# Minibinder design against a Desulfobacterales RES domain protein

The target was a RES domain-containing protein from Desulfobacterales, and the sequence used may represent a single domain of it. The site spanned parts of several helices, strands and loops, with a mix of charged, polar and hydrophobic residues.

Target sequence: MEIASYRIVKQRHVASAFDGEGARRNGGRWNSSGIPLVYTSESLALCCLEIFVHLPSYKLLQEYVYIVVQFDSDLVTDAEISKGWDSRPVSRSSQSIGNQWVRDGKSPVLKVPSVIIPDGSNYLLNVGHPDFSKIRIGEPMPMSFDPRLLKG

Starting minibinder, 70 residues: KKKFKKLTLEEFYDKLIEIFLDSGGENIEYVLKKLAKKIGATEEEKDKLIELFEKDDEEAVEYFNKLIER

Folding the sequences together gives this model.
């Protein structure tokens, strides 16, 4: 079965969208600093709402593109979720899950729950995995929102 | 020594969006703390930045820029 997931990046950063450097530098909910991977989301629109509502001008969205990522479900490992995975601040236990998955090299894709979307999922991509080449990375597409949603 | 130049409000939000997208879609407070960490902010300075951001994002940017200068 084919799965689609989405990554939003600045247009000028398209060439580096899948090198894992952002997550390696900053860490995230599912990885410590030092571990390269790429965060993608099954729902583009819902991922945008939390941060884009803060924008002082909707023209900033014109600087962003989205990229559709497609892969066979056979490439996916489901994360084993512990209590407190959604804690604030981000727990070391959730970061250990992503760290170990990258280290073990079990799959090129890890399915994790979304903090933002109830019952929704995010997909982590292990950019160093041998089967990463089986993931299809689409052409960058312009962000297209109804202007009435972004009036600010 | 200095890794950041002073930011306009738009540049500040641009940095927040980049971190949000690269870290798995965390809430804005997490993203603010990550940005402040890049310039060496203390835990107290991170908390102050968040407090200011909730009140007035222009004041938050001014405070952030002040931290860059020290």
């Amino acid at each position: 079965m084919e799965i689609a997931s989405y990554r939003i990046v600045k247009q000028r950063h398209v060439a580096s969208a899948f090198d894992g450097e952002g997550a390696r530098r900053n860490g995230g909910r599912w990885n410590s600093s030092g571990i390269p991977l790429v965060y993608t989301s099954e729902s583009l629109a819902l991922c945008c709402l939390e941060i884009f509502v803060h924008l002082p001008s909707y023209k900033l969205l014109q600087e962003y593109v989205y990229i559709v990522v497609q892969f066979d479900s056979d490439l996916v490992t489901d994360a084993e979720i512990s209590k407190g995975w959604d804690s604030r601040p981000v727990s070391r236990s959730s970061q250990s899950i992503g760290n170990q998955w990258v280290r073990d090299g079990k799959s090129p894709v890890l399915k994790v729950p979304s903090v933002i979307i109830p019952d929704g999922s995010n997909y982590l991509l292990n950019v160093g995995h041998p089967d990463f080449s089986k993931i299809r990375i689409g052409e960058p597409m312009p962000m297209s929102f109804d202007p009435r949603l972004l009036k600010g | 020594k200095k890794k950041f130049k002073k930011l306009t409000l738009e540049e500040f939000y641009d940095k927040l969006i980049e971190i949000f997208l690269d870290s798995g879609g965390e809430n804005i407070e997490y993203v603010l703390k990550k940005l402040a960490k890049k310039i060496g902010a203390t835990e107290e300075e991170k908390d102050k930045l968040i407090e200011l951001f909730e009140k007035d994002d222009e004041e938050a940017v001014e405070y952030f820029n002040k931290l860059i200068e020290r």

Every structure and binding outcome here came from computational prediction, so each is a plausible estimate and none is a measurement. Each variant was built on, and compared with, the best design up to that point, called the parent sequence. The starting design had no reliably predicted placement on the target.

## Binder helix 1

The Asp14→Ile + Leu21→His variant had a looser predicted grip on the target than the starting design. It removed a negative charge from helix 1 and made a hydrophobic position more polar. Neither design could be placed with confidence, so no contacts explained the decline.

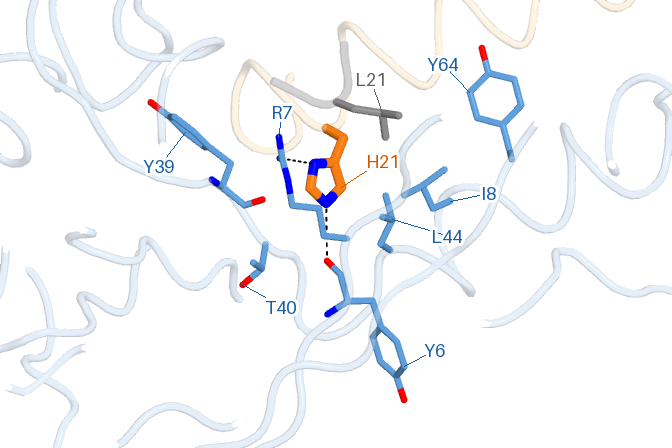
Leu21→His near target Arg7, Ile8 and Tyr64, with the old side chain in gray, the new one in orange and target residues in blue. Here and below, any dashes link polar atoms that lie close in one sampled model; only those that persist from model to model count as bonds in the text.

With Ile17→Lys, the binder likely ranked below the parent sequence. The placement remained uncertain, though a charge may have been unwelcome where a hydrophobic side chain had been.

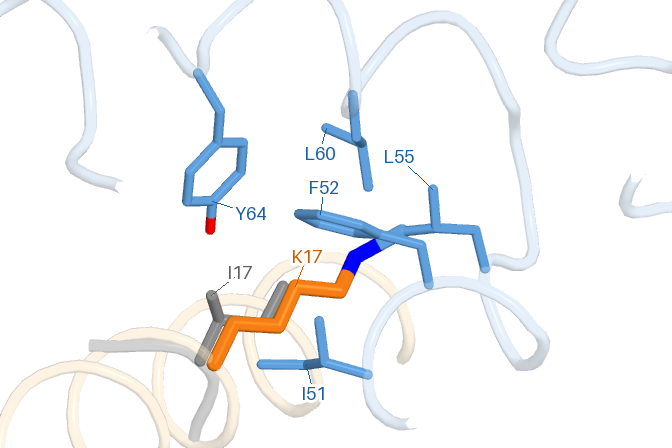
Ile17→Lys with target Ile51, Leu55, Leu60 and Tyr64.

For the Glu10→Lys variant, the predicted affinity improved, and the binder now had a defined pose. Its new lysine formed a salt bridge with target Glu63, despite lying near the like-charged target Lys10. Reversing the charge may have helped helix 1 settle beside Glu63. This variant became the parent sequence.

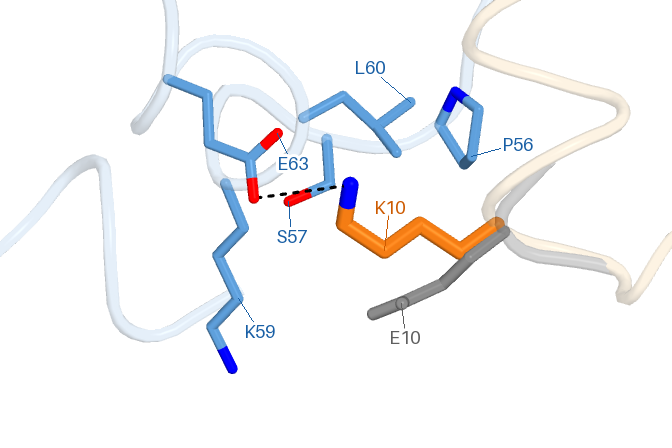
Glu10→Lys with target Pro56, Lys59, Leu60 and Glu63.

## Helices 1 and 2 and the connecting loop

Once Tyr30→Val was made, the parent sequence was roughly matched in predicted binding, and it stayed in place. In helix 2, Tyr30 had hydrogen-bonded to the backbone of target Asn26 and Gly28 and rested against Gly27, Gly28 and Val90. Valine made no lasting contact, but binder Lys34 gained a hydrogen bond to the target's Gly27 backbone, which may have compensated.

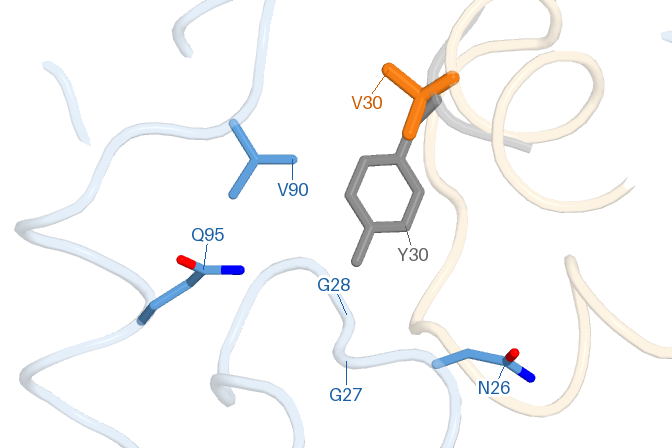
Tyr30→Val with target Asn26, Gly27, Gly28 and Val90.

Under Ile17→Phe + Gly25→Ala, predicted binding was essentially unaffected, and neither change was kept. Ile17 had lain against target Leu55, Leu60 and Tyr64, whereas phenylalanine met Ile51 and Tyr64. In the loop, Gly25 had only grazed target Glu50, and Ala25 made a backbone hydrogen bond to target Arg29. Binder Glu26 traded its salt bridge with Arg29 for a hydrogen bond to target Ser114, so gains and losses may have cancelled.

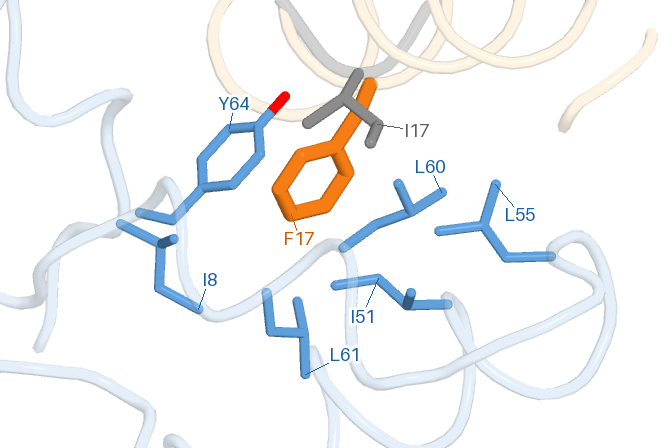
Ile17→Phe with target Ile51, Leu55, Leu60 and Tyr64.

The Lys34→Arg variant's modelled grip was no tighter or looser than before, so lysine stayed. Both side chains lay against target Asn26 and hydrogen-bonded to its backbone. Arginine also reached the backbone of target Arg25, without evident benefit.

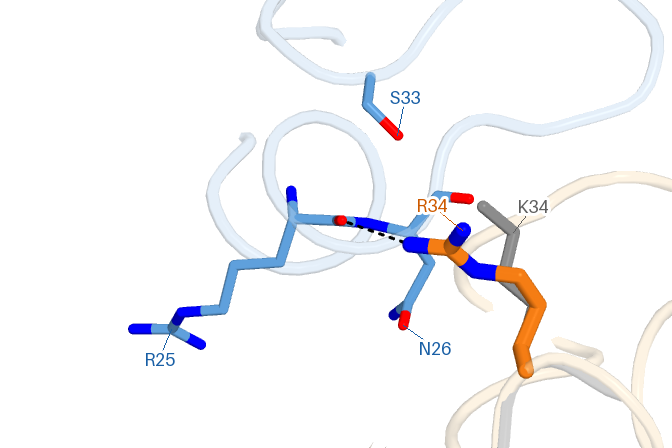
Lys34→Arg with target Arg25, Asn26 and Ser33.

With Asn27→Asp, the binder likely ranked above the parent sequence, and the change was carried forward. The loop asparagine had leaned on target Arg88, while aspartate sat against target Val90 and hydrogen-bonded to its backbone. A carboxylate is a strong hydrogen-bond acceptor, and its charge plausibly suited this arginine-bearing region. In helix 1, Glu18 also gained a salt bridge with target Arg12, and Ile19 came against target Asn26.

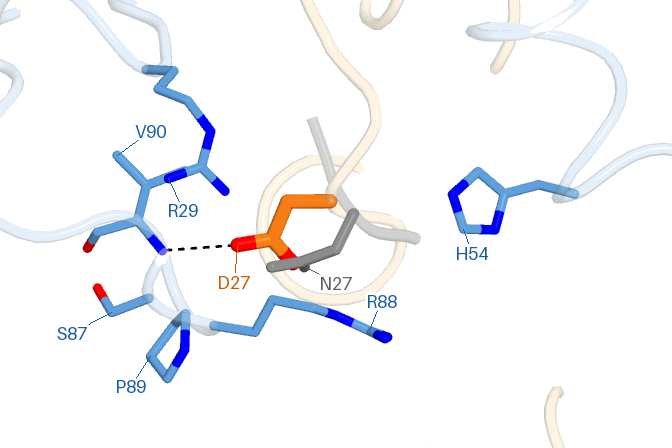
Asn27→Asp with target Arg29, Arg88, Pro89 and Val90.

For Tyr13→Val + Phe20→Gln + Tyr30→Leu, the computed affinity declined. Tyr13 had covered target Leu55, Pro56 and Leu60, but valine reached only Leu60. Phe20 had lain against target His54, and glutamine instead hydrogen-bonded to the target's Glu50 backbone. Leu30 kept only the contact with target Val90. Removing so much aromatic surface probably weakened packing, although no single change could be blamed.

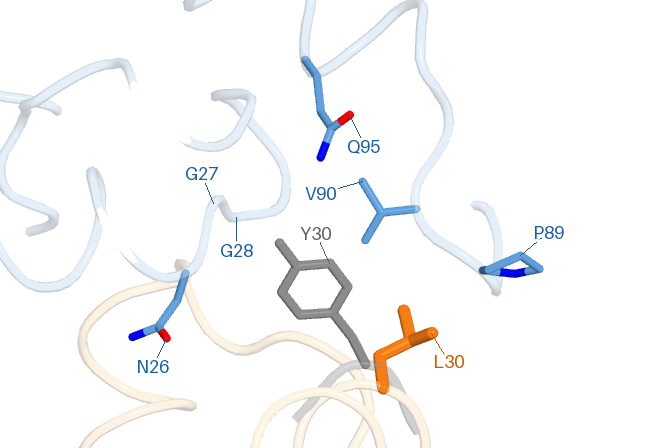
Tyr30→Leu with target Asn26, Gly27, Gly28 and Val90.

When Asp22→Asn + Ile28→His was applied, the parent sequence remained the better predicted binder. In helix 1, Asp22 had formed a salt bridge with target Arg7, which neutral asparagine reduced to a hydrogen bond. At position 28 in helix 2, both side chains touched target His54. The lost charge pair or the more polar residue at 28 could have been responsible.

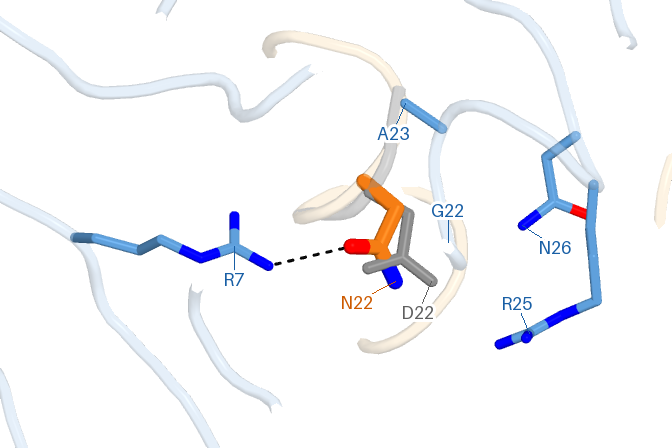
Asp22→Asn with target Arg7, Gly22 and Asn26.

Under Lys10→Arg + Glu26→Phe + Lys34→Pro, predicted binding was worse, and the pose shifted. Binder Glu26 had paired with target Arg29, made a backbone hydrogen bond to His54 and nestled against Val115 and Ile116. Phenylalanine lay against target Tyr39, Glu50 and Asn122 instead. Arg10 made no stable contact, and Pro34 lost the lysine's hydrogen bonds to target Asn26 and Ser33. Proline also tends to disrupt helices, so several causes were plausible.

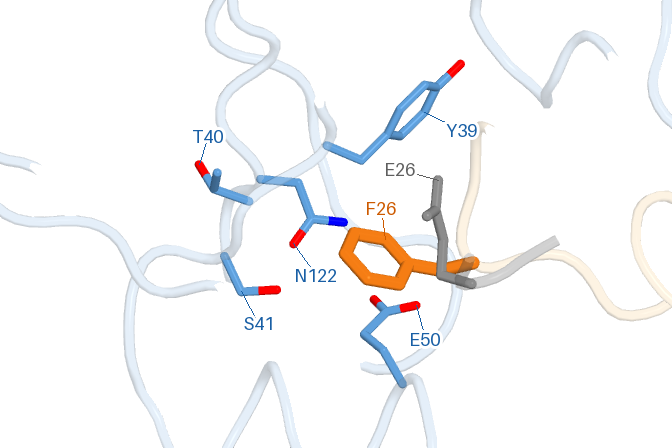
Glu26→Phe with target Tyr39, Glu50 and Asn122, the old binder superimposed on the new pose.

The Asp22→Ser + Tyr30→Ser variant was predicted to hold the target about as tightly as the parent sequence, and was not adopted. Ser22 gave up the salt bridge with target Arg7 but hydrogen-bonded to target Asn26. Ser30 lost the tyrosine's hydrogen bonds and only brushed target Pro89 and Val90. New contacts from the binder's loop may have made up the difference. The Arg7 salt bridge therefore did not appear indispensable.

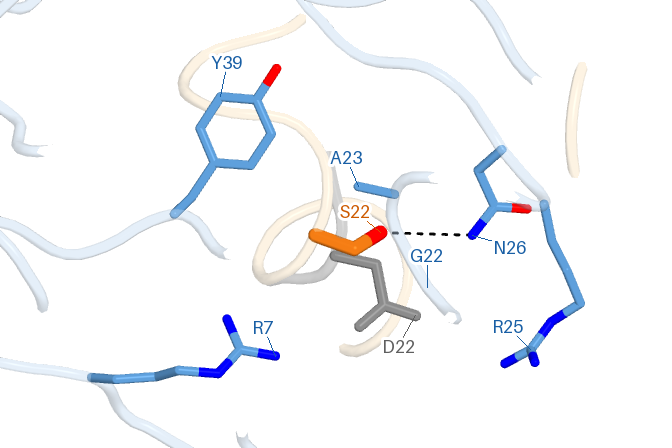
Asp22→Ser with target Arg7, Gly22 and Asn26.

With Gly25→Lys + Glu26→Leu, the binder likely ranked below the parent sequence. Lys25 reached target Cys47, where glycine had made little contact. Leu26 lay against target Gly28, Arg29 and Val90, without the glutamate's salt bridge or its place beside Val115 and Ile116. Binder Asp27 also lost its hold on Val90, suggesting that the changes disturbed the loop as a whole.

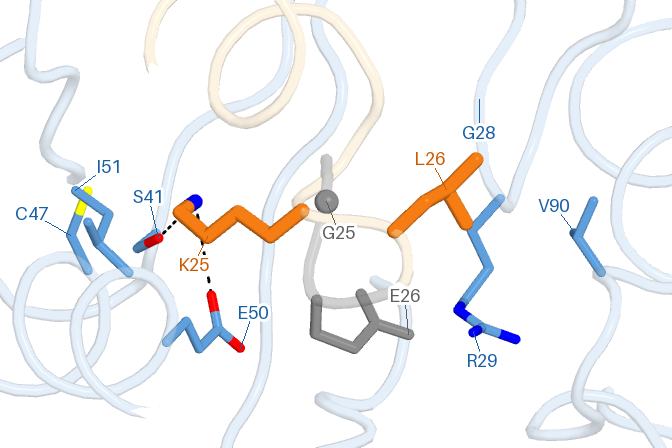
Gly25→Lys + Glu26→Leu with target Gly28, Arg29, Cys47 and Val90.

For the Glu26→Trp variant, the predicted affinity declined. Tryptophan pressed against target Arg29, Glu50 and Val115, but the salt bridge and the backbone hydrogen bond to His54 were gone. This variant isolated position 26 and agreed with those carrying phenylalanine or leucine there. Hydrophobic bulk apparently could not replace glutamate in this partly polar recess.

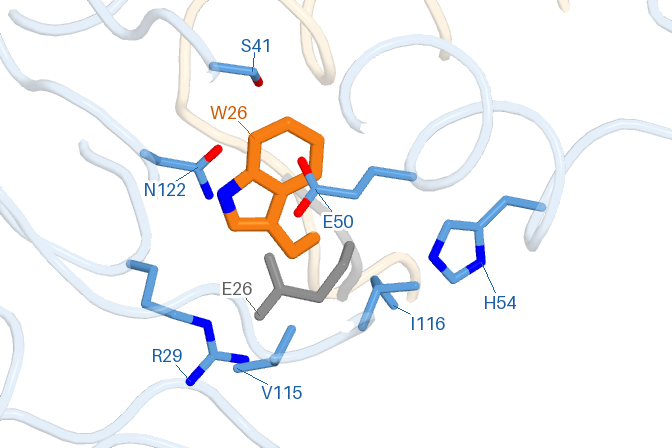
Glu26→Trp with target Arg29, Glu50, His54 and Val115.

## Helices 1 and 3

Once Ile17→Tyr + Ile50→Val was introduced, the parent sequence was outperformed in predicted binding, and both changes were kept. Ile17 had contacted target Ile51, Leu55, Leu61 and Tyr64. Tyrosine lay against Ile51, His54 and Leu55 and hydrogen-bonded to the backbone of target Glu50 and Ile51, which phenylalanine had not done. Binder Tyr13 moved onto His54, and binder Ser23 gained a hydrogen bond to the target's Gly27 backbone. Position 50 in helix 3 had no stable contact either way, so tyrosine was the likelier cause, though it was not tested alone.

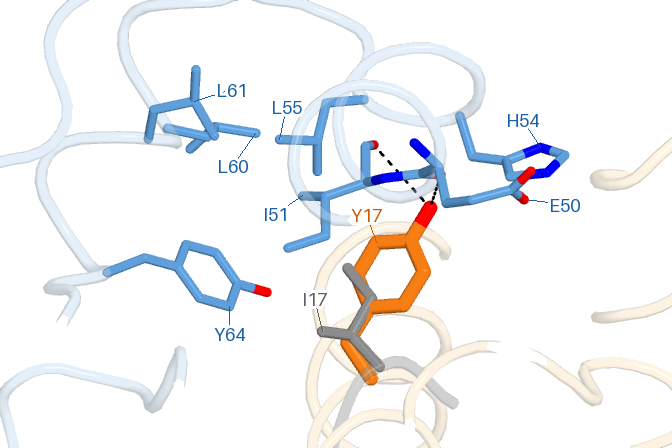
Ile17→Tyr with target Glu50, Ile51, His54 and Leu55.

## The edges of the interface and the outer surface

Under Lys10→Asp + Val31→Ala + Lys34→Gln, predicted binding was better, and this variant became the parent sequence. Asp10 only skimmed target Pro56, giving up the salt bridge with target Glu63 but also ending the like-charge encounter with target Lys10. Gln34 kept just the hydrogen bond to the target's Asn26 backbone, and position 31 stayed clear of the target. Direct contacts did not explain the gain, though less positive charge may have suited a site rich in basic residues.

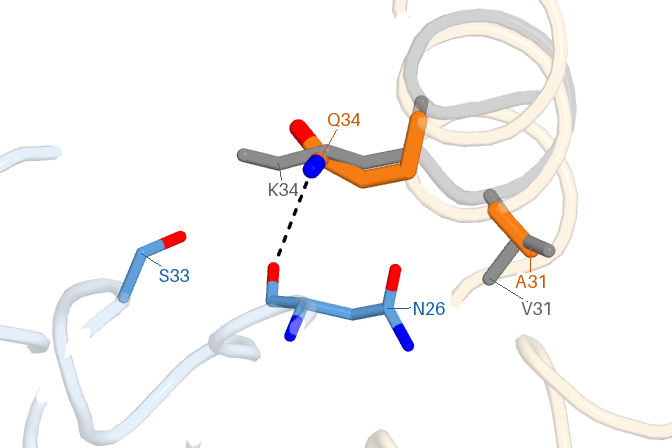
Val31→Ala + Lys34→Gln with target Asn26 and Ser33.

The Lys66→Glu variant's predicted grip was much the same as before, and the change was dropped. Neither side chain at this helix 4 position engaged the target, which probably explained why reversing the charge mattered little.

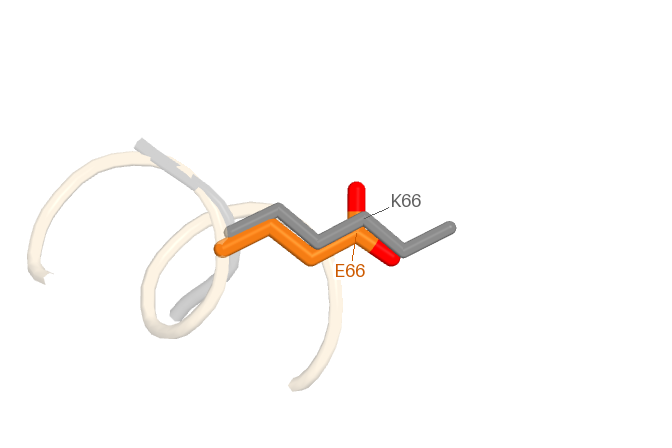
Lys66→Glu, with no target residue near enough to be drawn.

With Lys46→Gln, the binder likely ranked alongside the parent sequence, which was retained. This helix 3 position had no lasting contact with the target before or after.

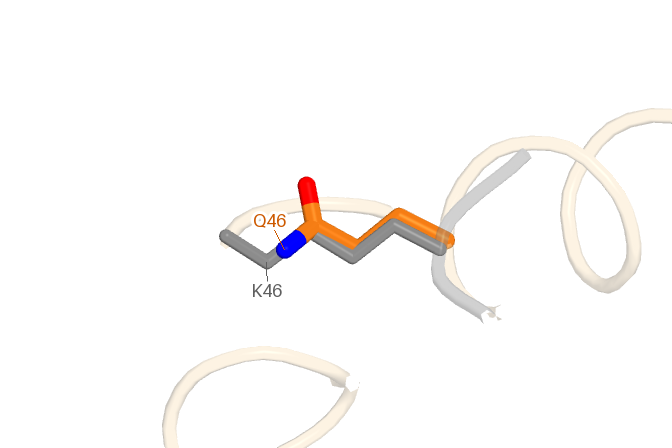
Lys46→Gln, with no target residue within drawing range.

## The interface as a whole

The best design differed from the start by Glu10→Asp + Ile17→Tyr + Asn27→Asp + Val31→Ala + Lys34→Gln + Ile50→Val. It was predicted to bind far better than the starting design, with a confidently modelled interface.

Final sequence: KKKFKKLTLDEFYDKLYEIFLDSGGEDIEYALKQLAKKIGATEEEKDKLVELFEKDDEEAVEYFNKLIER

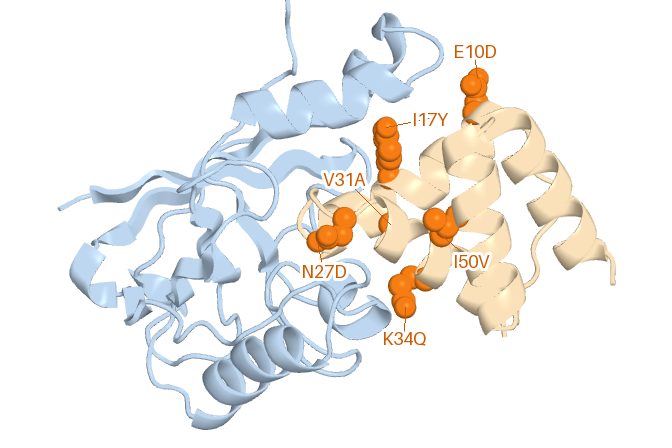
The whole final complex, with the target in pale blue, the binder in pale orange and side chains that differ from the start as orange spheres.

The predictions favored a helix 1 that combined hydrophobic packing with acidic side chains. Binder Tyr13 and Tyr17 covered target His54, with Tyr17 also meeting Ile51 and Leu55. Binder Phe20 lay against target Glu50, and Leu21 against target Ile8 and Tyr64. Binder Asp14 paired with target Lys10 and Arg12, and Asp22 with target Arg7, although serine was tolerated at 22 in combination.

In the loop, the predictions favored acidic residues at 26 and 27. In the final model, binder Glu26 hydrogen-bonded to target Ser114, Asn122 and the Val115 backbone, while Asp27 paired with target Arg29 and rested on Val90. Helix 2 was more forgiving: Tyr30 and Gln34 hydrogen-bonded to the target backbone around Asn26, but both positions accepted substitutes. Lysine at 10 first gave a defined pose, yet was later dispensable.

The clearest things to avoid, according to the predictions, were large hydrophobic residues at 26 and lysine at 17. Removing the aromatics at 13, 20 and 30 together, or placing proline at 34, also appeared risky, though these were seen only in combined changes.